Reshaping a minibinder for a PAS domain, swap by swap

The starting design is an 80-residue minibinder that lays two helices and its N-terminal tail against a PAS domain-containing protein from Actinomycetota.

Target: MAQARAQRNLILILARDLASRLATPVFVVDHEGTLVYFNEAAEPVLGRTYAETGELRAGEWATEWSPTDDEGRPIPLEDLPLGVAFREGRASHLPFRIVGGDRVARAIEATAFPLLIREDEIVGAIAVFWERPAERTADRWR

Starting design: QIFTVDDLVDIAADIPEDDPLYRTLALFVALAAIAELDEKNKKKGSSKKAKKKHRKFQKKLLKALAENNPPKAIEIVAEN

Predicted complex (target, then binder):
Amino acid sequence: MAQARAQRNLILILARDLASRLATPVFVVDHEGTLVYFNEAAEPVLGRTYAETGELRAGEWATEWSPTDDEGRPIPLEDLPLGVAFREGRASHLPFRIVGGDRVARAIEATAFPLLIREDEIVGAIAVFWERPAERTADRWR
Amino acid sequence: QIFTVDDLVDIAADIPEDDPLYRTLALFVALAAIAELDEKNKKKGSSKKAKKKHRKFQKKLLKALAENNPPKAIEIVAEN
Repeated sequence: MAQARAQRNLILILARDLASRLATPVFVVDHEGTLVYFNEAAEPVLGRTYAETGELRAGEWATEWSPTDDEGRPIPLEDLPLGVAFREGRASHLPFRIVGGDRVARAIEATAFPLLIREDEIVGAIAVFWERPAERTADRWR
Repeated sequence: QIFTVDDLVDIAADIPEDDPLYRTLALFVALAAIAELDEKNKKKGSSKKAKKKHRKFQKKLLKALAENNPPKAIEIVAEN
């Protein structure tokens, strides 16, 4: 039990360290789905600093940025990349739209990955994302 | 910086490729490699062309991980 907790803590510490070094936007959630960090590169895209945002529970961050598809339909937590990654233990990629804390609508694409240490143990999840042209019709992910 | 790319590759080499921890380590290898490339871009300055090339590299790595192919992601890092 103490070893498992220490291992979870180390993985999240490493995730935050790597995120802080990236010039690409990164968003980190813990084993409870709580937002525990997003890096400086994420701040212009999200329209807020992490310092002014702090930790957000899954239900809070899932709606905070008003995520929608390209037709303006809301995307629920279970269909967001972080929600899929956390719940299903698999990577998930999705282009979608957000409204930042600065009230600016942005089209982004995000890829989320579960942080796994054992088959049934997800320590958290990490999303890497960036702004995209809103009207792309071809999948450049290949 | 807690671990280098080489440190993470060495740690991953001791983990079976079908272990869930290997997938997490492969992700960290990819992120560490992207971070090193980001630092390299700062030193050289950033042209529009250089930024596009690095986004393609990032997407290639993240695609390999998303397709559940962590060994491919480590191979891509080693080749770069």

The binder's helix 2 runs along a hydrophobic stretch of target helix, from I11 to L22, and reaches the strand residues F113, L115 and L116. Helix 3 lies over the target's sheet at F113, V128 and W130, while the tail touches target L14, D17 and R21. All structures and changes in binding described here are computed, and none has been checked by experiment. Every swap is made in the binder, on the best design so far, called the current lead.

What does F3W do in the tail, where F3 rests on target L14? The swap is predicted to be tolerated, and the starting design remains the current lead. Tryptophan keeps that contact and gains a backbone hydrogen bond with target R21, but binder Q1 and I2 lose packing, perhaps cancelling the gain.

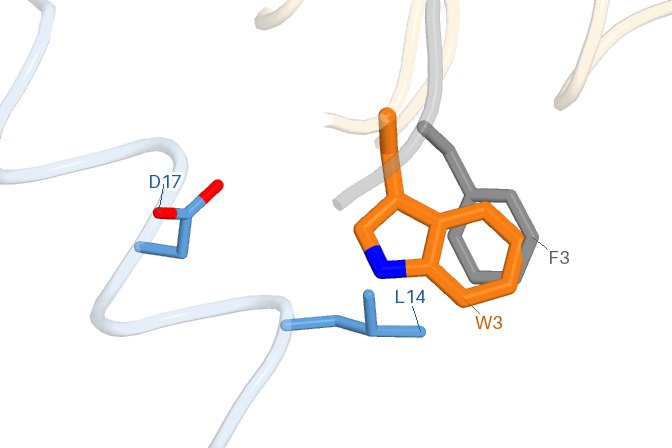
F3W near target L14 and D17, with the old side chain gray, the new one orange and target residues blue. The close-ups each come from a single predicted structure, whose polar contacts are dashed; a bond that most other predictions lack is treated as absent in the text.

How about L21M+R23M+F28Y in helix 2? Binder L21 grazes the target, R23 lies against target L116, and F28 sits among target I11, L14, A15, L18 and L115. Predicted binding is unchanged, so none is kept. M21 reaches target Q7, I11 and I117, and Y28 hydrogen-bonds to the I11 backbone. However, M23 slips off L116 and binder K59 loses its salt bridge to target E109, so gains and losses may balance.

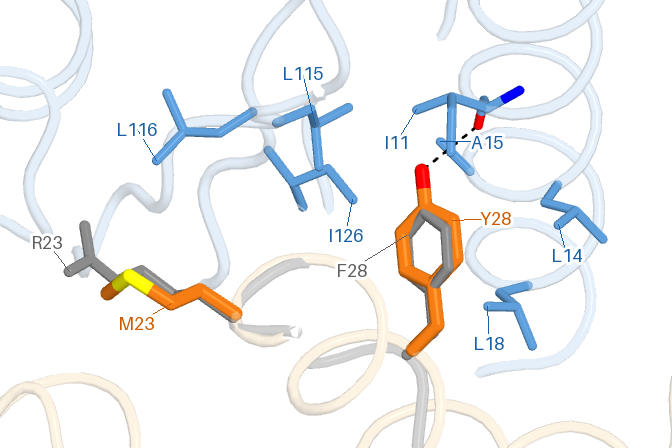
F28Y and R23M with target I11, L14, A15, L18, L115 and L116.

What happens with A66F, where a helix 3 alanine only brushes target A91, T111 and F113? This is predicted to be advantageous and becomes the current lead. The ring lies against target A91, S92, H93 and W141, probably covering surface that a methyl group cannot reach.

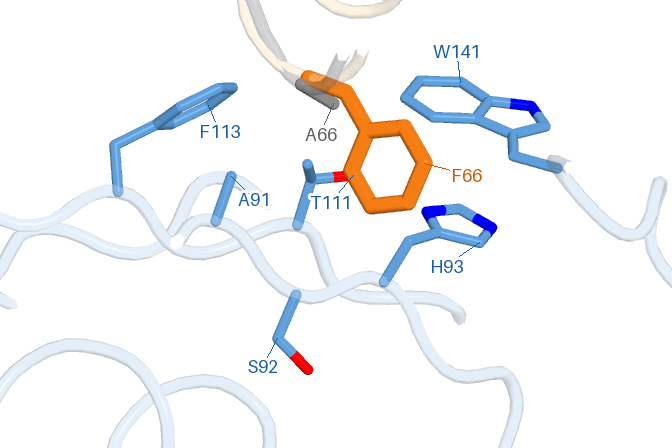
A66F among target A91, S92, H93, T111, F113 and W141.

How does L27N+R55G fare, given that binder L27 touches target F113 and R55 now touches W130? Predicted binding is sharply reduced. N27 still meets F113, but G55 makes no lasting contact, and binder K59 lets go of target E109 and W130. A polar amide probably suits the aromatic surface poorly, and glycine may also loosen helix 3.

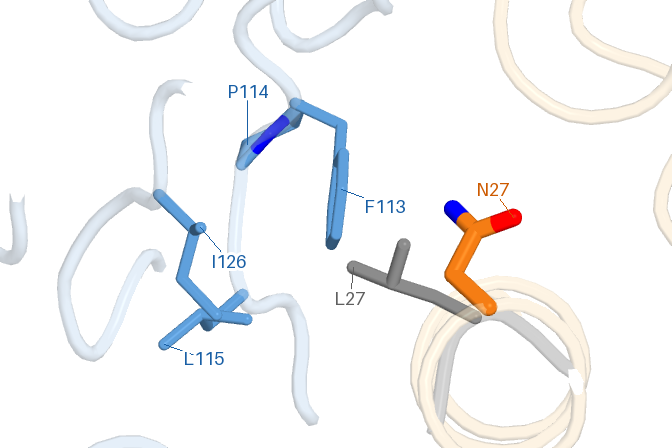
L27N beside target F113, P114, L115 and I126.

What about E36D+R55A+L62I? Binder E36 skims target R21, R55 rests on W130, and L62 meets F113, V128, W130 and W141. The set is predicted to be tolerated, leaving the current lead in place. D36 forms a salt bridge with R21, A55 loses contact, and I62 trades V128 and W130 for target T111. The arginine at 55 therefore looks dispensable, at least in this company.

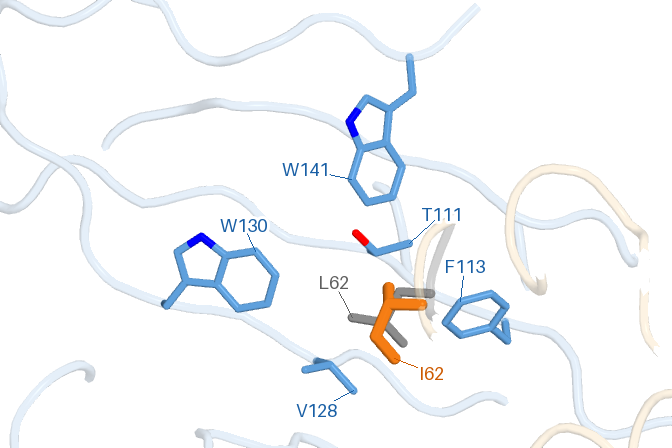
L62I with target T111, F113, V128, W130 and W141.

What comes of A32F, at a helix 2 alanine that hardly reaches target L18 and R21? The swap is predicted to be very damaging. The ring does pack against both, but binder Q1 and I2 lose their packing on target R21, L14 and D17. The added bulk may crowd the tail.

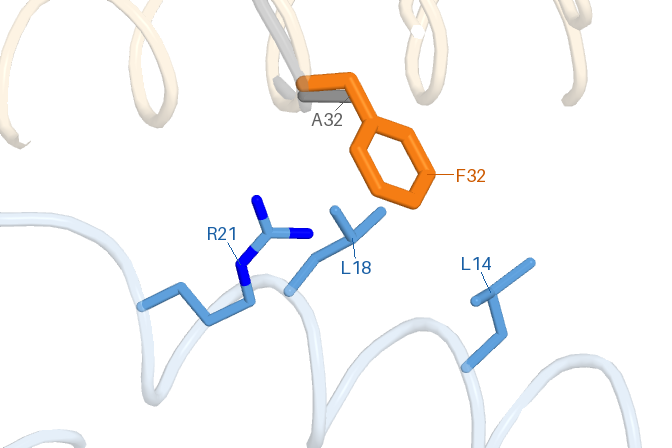
A32F near target L14, L18 and R21.

And L21H, where the binder's leucine lightly touches target L116 and I117? Predicted binding is greatly reduced. Histidine packs on I117 and hydrogen-bonds to its backbone, while binder P20 and T24 lose packing on target L116 and I11. Since methionine passed here in a combination, a rigid, polar ring may be the trouble.

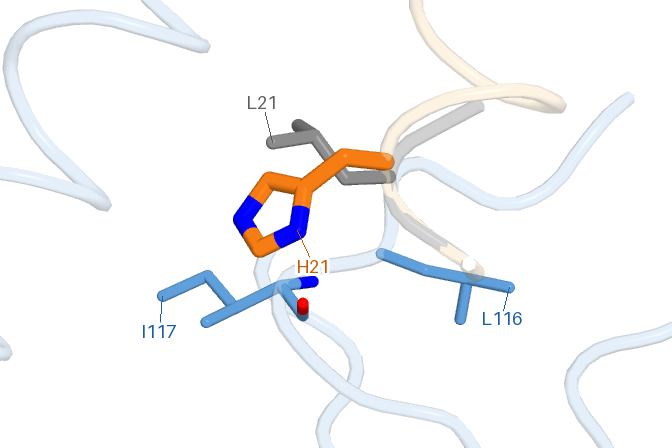
L21H next to target L116 and I117.

What is the effect of I34F+K63L, with binder I34 on target L22 and K63 now on W141? The pair is predicted to be damaging. F34 stays on L22, but binder L31 and A35 lose it, and L63 leaves W141. The ring may push its neighbors away, or the lysine may be missed.

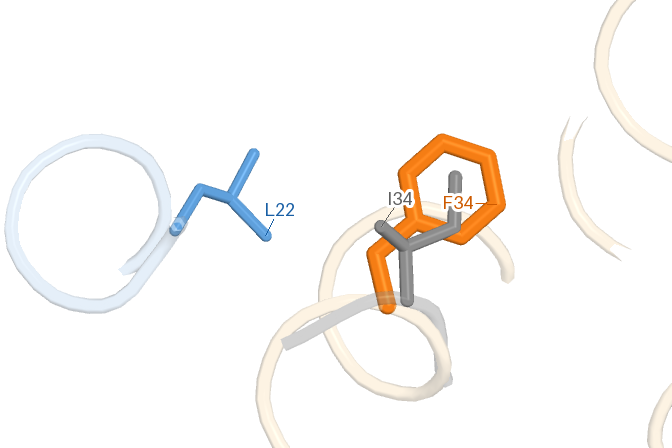
I34F beside target L22.

How does F28M behave in the hydrophobic patch that binder F28 covers, from target I11 to L18 and across to L115? Predicted binding is about the same, and the swap is not kept. Methionine holds L14, A15 and L18 but gives up I11 and L115, suggesting that a flexible nonpolar chain can do much of the ring's job.

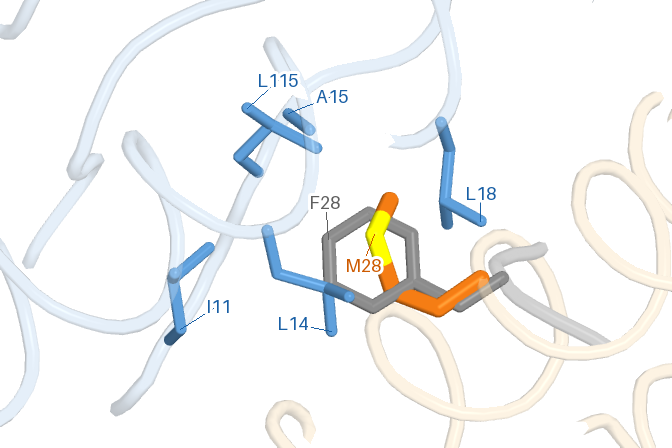
F28M among target I11, L14, A15, L18 and L115.

What about F28Y+K59F, changing that same ring along with the lysine that pairs with target E109 and lies on W130? Predicted binding is improved, and both swaps join A66F in the current lead. Y28 keeps the patch and hydrogen-bonds to the backbone of target I11. F59 exchanges the lysine's contacts for packing on target W141, whose backbone now hydrogen-bonds with binder K63. Either swap could be responsible, and the earlier combination containing F28Y showed no predicted gain.

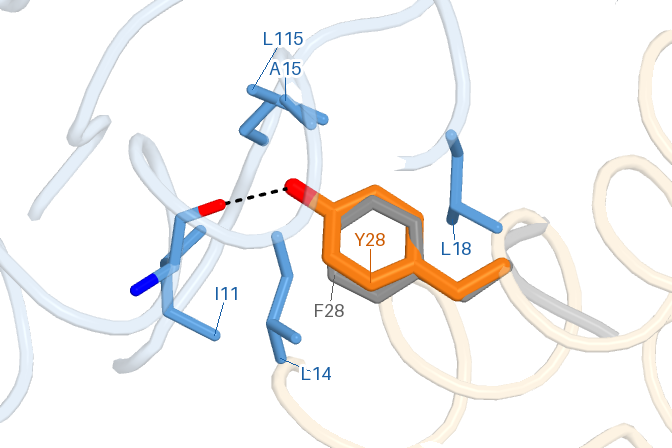
F28Y with target I11, L14, A15, L18 and L115.

Where does R23M+L27A take things, when binder R23 touches target L116 and L27 touches F113? It is predicted to be severely damaging. M23 loses contact, A27 still meets F113, and binder F66 comes away from target A91 and W141. R23M appeared earlier in a tolerated set, so suspicion falls on alanine, which probably covers too little of F113.

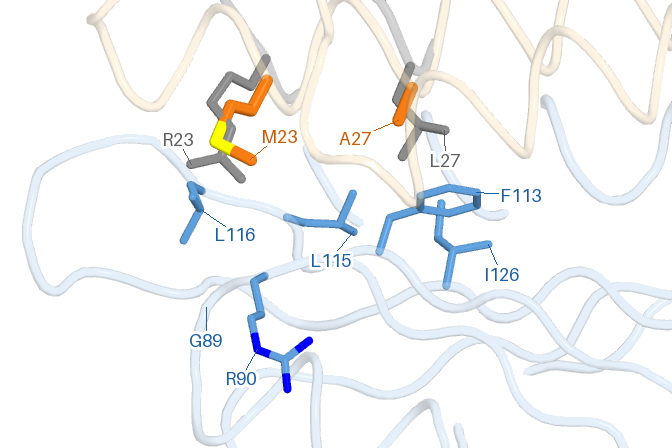
R23M and L27A near target F113, L115, L116 and I126.

How about L31M+A35V in helix 2, where L31 contacts target L18 and L22, and A35 contacts R21 and L22? Predicted binding is reduced. Both keep their partners and M31 adds target I126, but binder P20, R23 and K63 each lose an interaction. Extra bulk may shift the helix, though the contacts do not single out either swap.

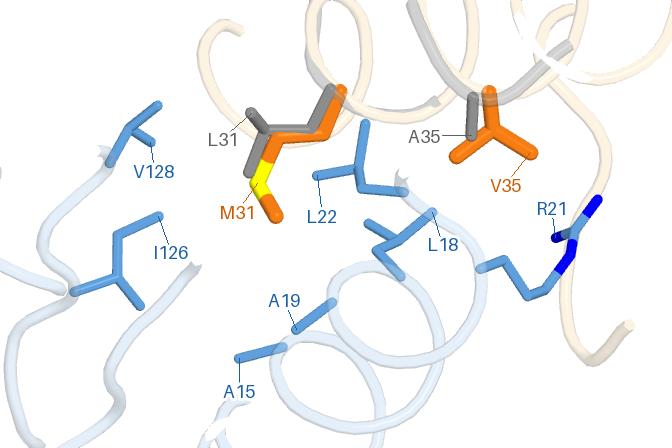
L31M and A35V with target L18, R21, L22, I126 and V128.

What does L27Y make of the leucine's place on target F113? This swap is predicted to be highly damaging. Tyrosine still touches F113, but contacts rearrange elsewhere: binder F66 gains target T111 and W130, while binder Q58 loses its hydrogen bond to target T24 and binder R23 leaves L116. Taken with the asparagine and alanine designs, this suggests a site fitted to leucine's size and nonpolar character.

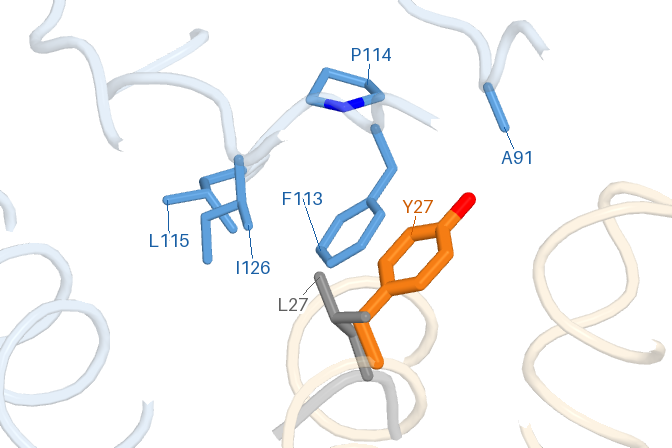
L27Y near target A91, F113, P114, L115 and I126.

What follows from D19N+R23P+L31T? Binder D19, in a loop, grazes target I117, R23 lies on L116, and L31 sits on L18 and L22. Predicted binding is heavily reduced, and the binder cannot be placed reliably. With no contacts to read, one can only suspect that proline disrupts helix 2 or that threonine is too small and polar for the target's leucines.

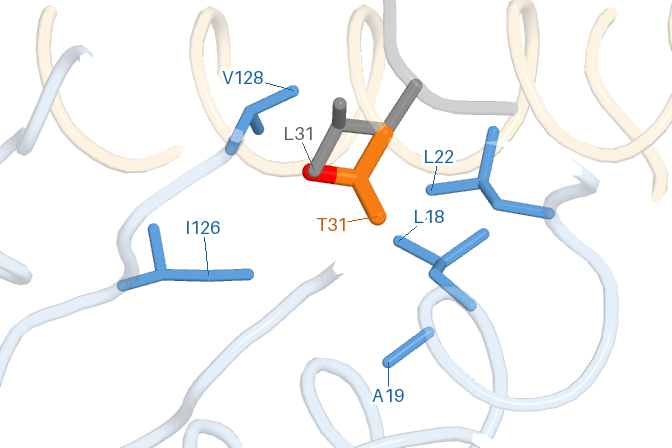
L31T, laid onto the earlier design's pose, with target L18, A19, L22, I126 and V128.

And P20N+A32V+E36R? Binder P20 nestles against target L116, R118 and E119, while A32 and E36 just brush L18 and R21, respectively. The combination is predicted to be very damaging and yields no trustworthy model of the complex. Lost proline packing, crowding at 32 and a positive charge near target R21 are all possible causes.

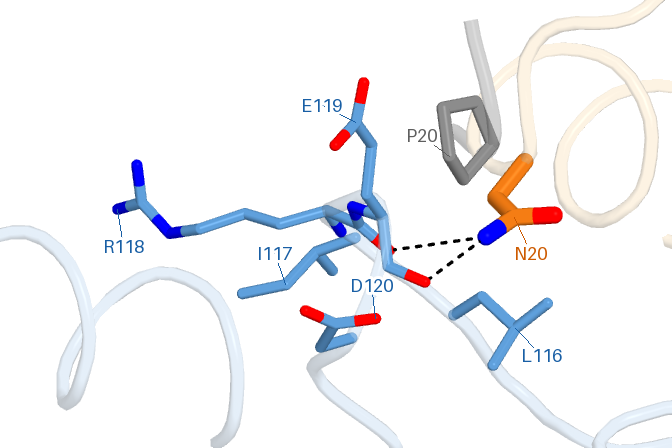
P20N beside target L116, I117, R118, E119 and D120.

What happens with F3L+D18N+Q58M? Binder F3 touches target L14, D18 has no regular partner, and Q58 hydrogen-bonds to target T24. These swaps are predicted to be advantageous, and all enter the current lead. L3 keeps L14, N18 stays out of contact, M58 packs against T24, and binder L62 regains target V128. Helix 3 may sit more snugly, but no one swap can be credited.

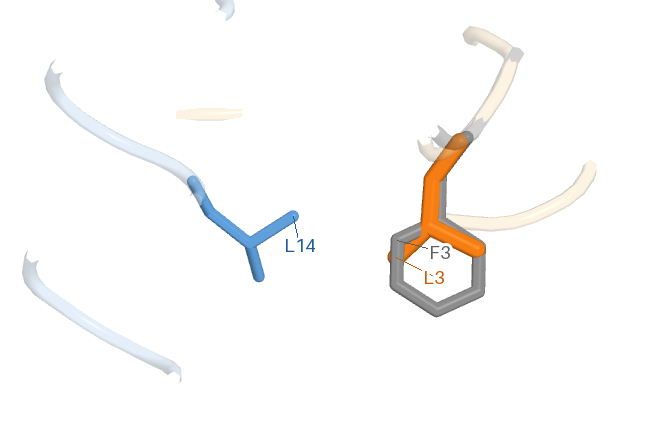
F3L next to target L14.

What does S46A do in a binder loop that makes no lasting contact with the target? Predicted binding is unchanged, and the serine stays. Alanine makes no contact either, which likely explains the result.

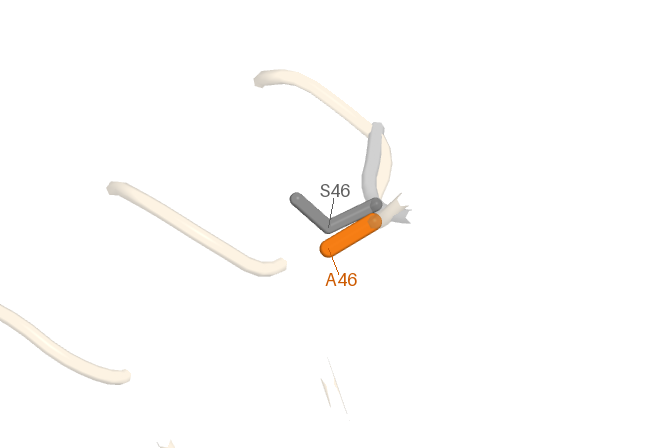
S46A, with no target residue near enough to be drawn.

The best design overall carries F3L+D18N+F28Y+Q58M+K59F+A66F. Its predicted binding is greatly improved over the start, and its interface is modelled with confidence.

Final design: QILTVDDLVDIAADIPENDPLYRTLALYVALAAIAELDEKNKKKGSSKKAKKKHRKFMFKLLKALFENNPPKAIEIVAEN

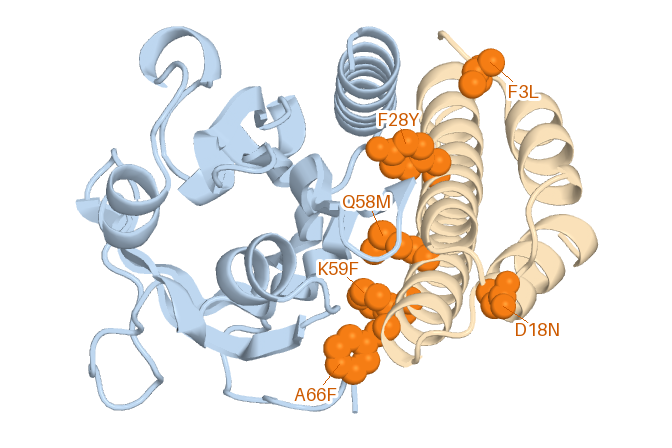
The final complex, with the target pale blue, the binder pale orange and side chains that differ from the start as orange spheres.

The predictions favor a binder that covers two largely hydrophobic areas of this target. Along the target's helix, they favor a large, mostly nonpolar side chain at binder position 28, where tyrosine also bonds to the I11 backbone, with L31 and I34 against target L22. Over the sheet, they favor leucine at 27 on target F113, leucine or isoleucine at 62, and phenylalanine at 66 reaching target A91, S92, H93 and W141, the only gain traced to a single swap. M58 and F59, which end up on target T24 and W130, are supported only in combination. At the edges, the best design keeps P20 by target L116 and the tail on target L14, D17 and R21.

The predictions argue against histidine at binder position 21, a large ring at 32 and tyrosine at 27. Less directly, they warn against small or polar residues at 27, extra bulk at 31, 34 and 35, and proline within helix 2. Added size appears to help where there is open surface to cover, and to cost predicted binding where it disturbs neighbors already in place.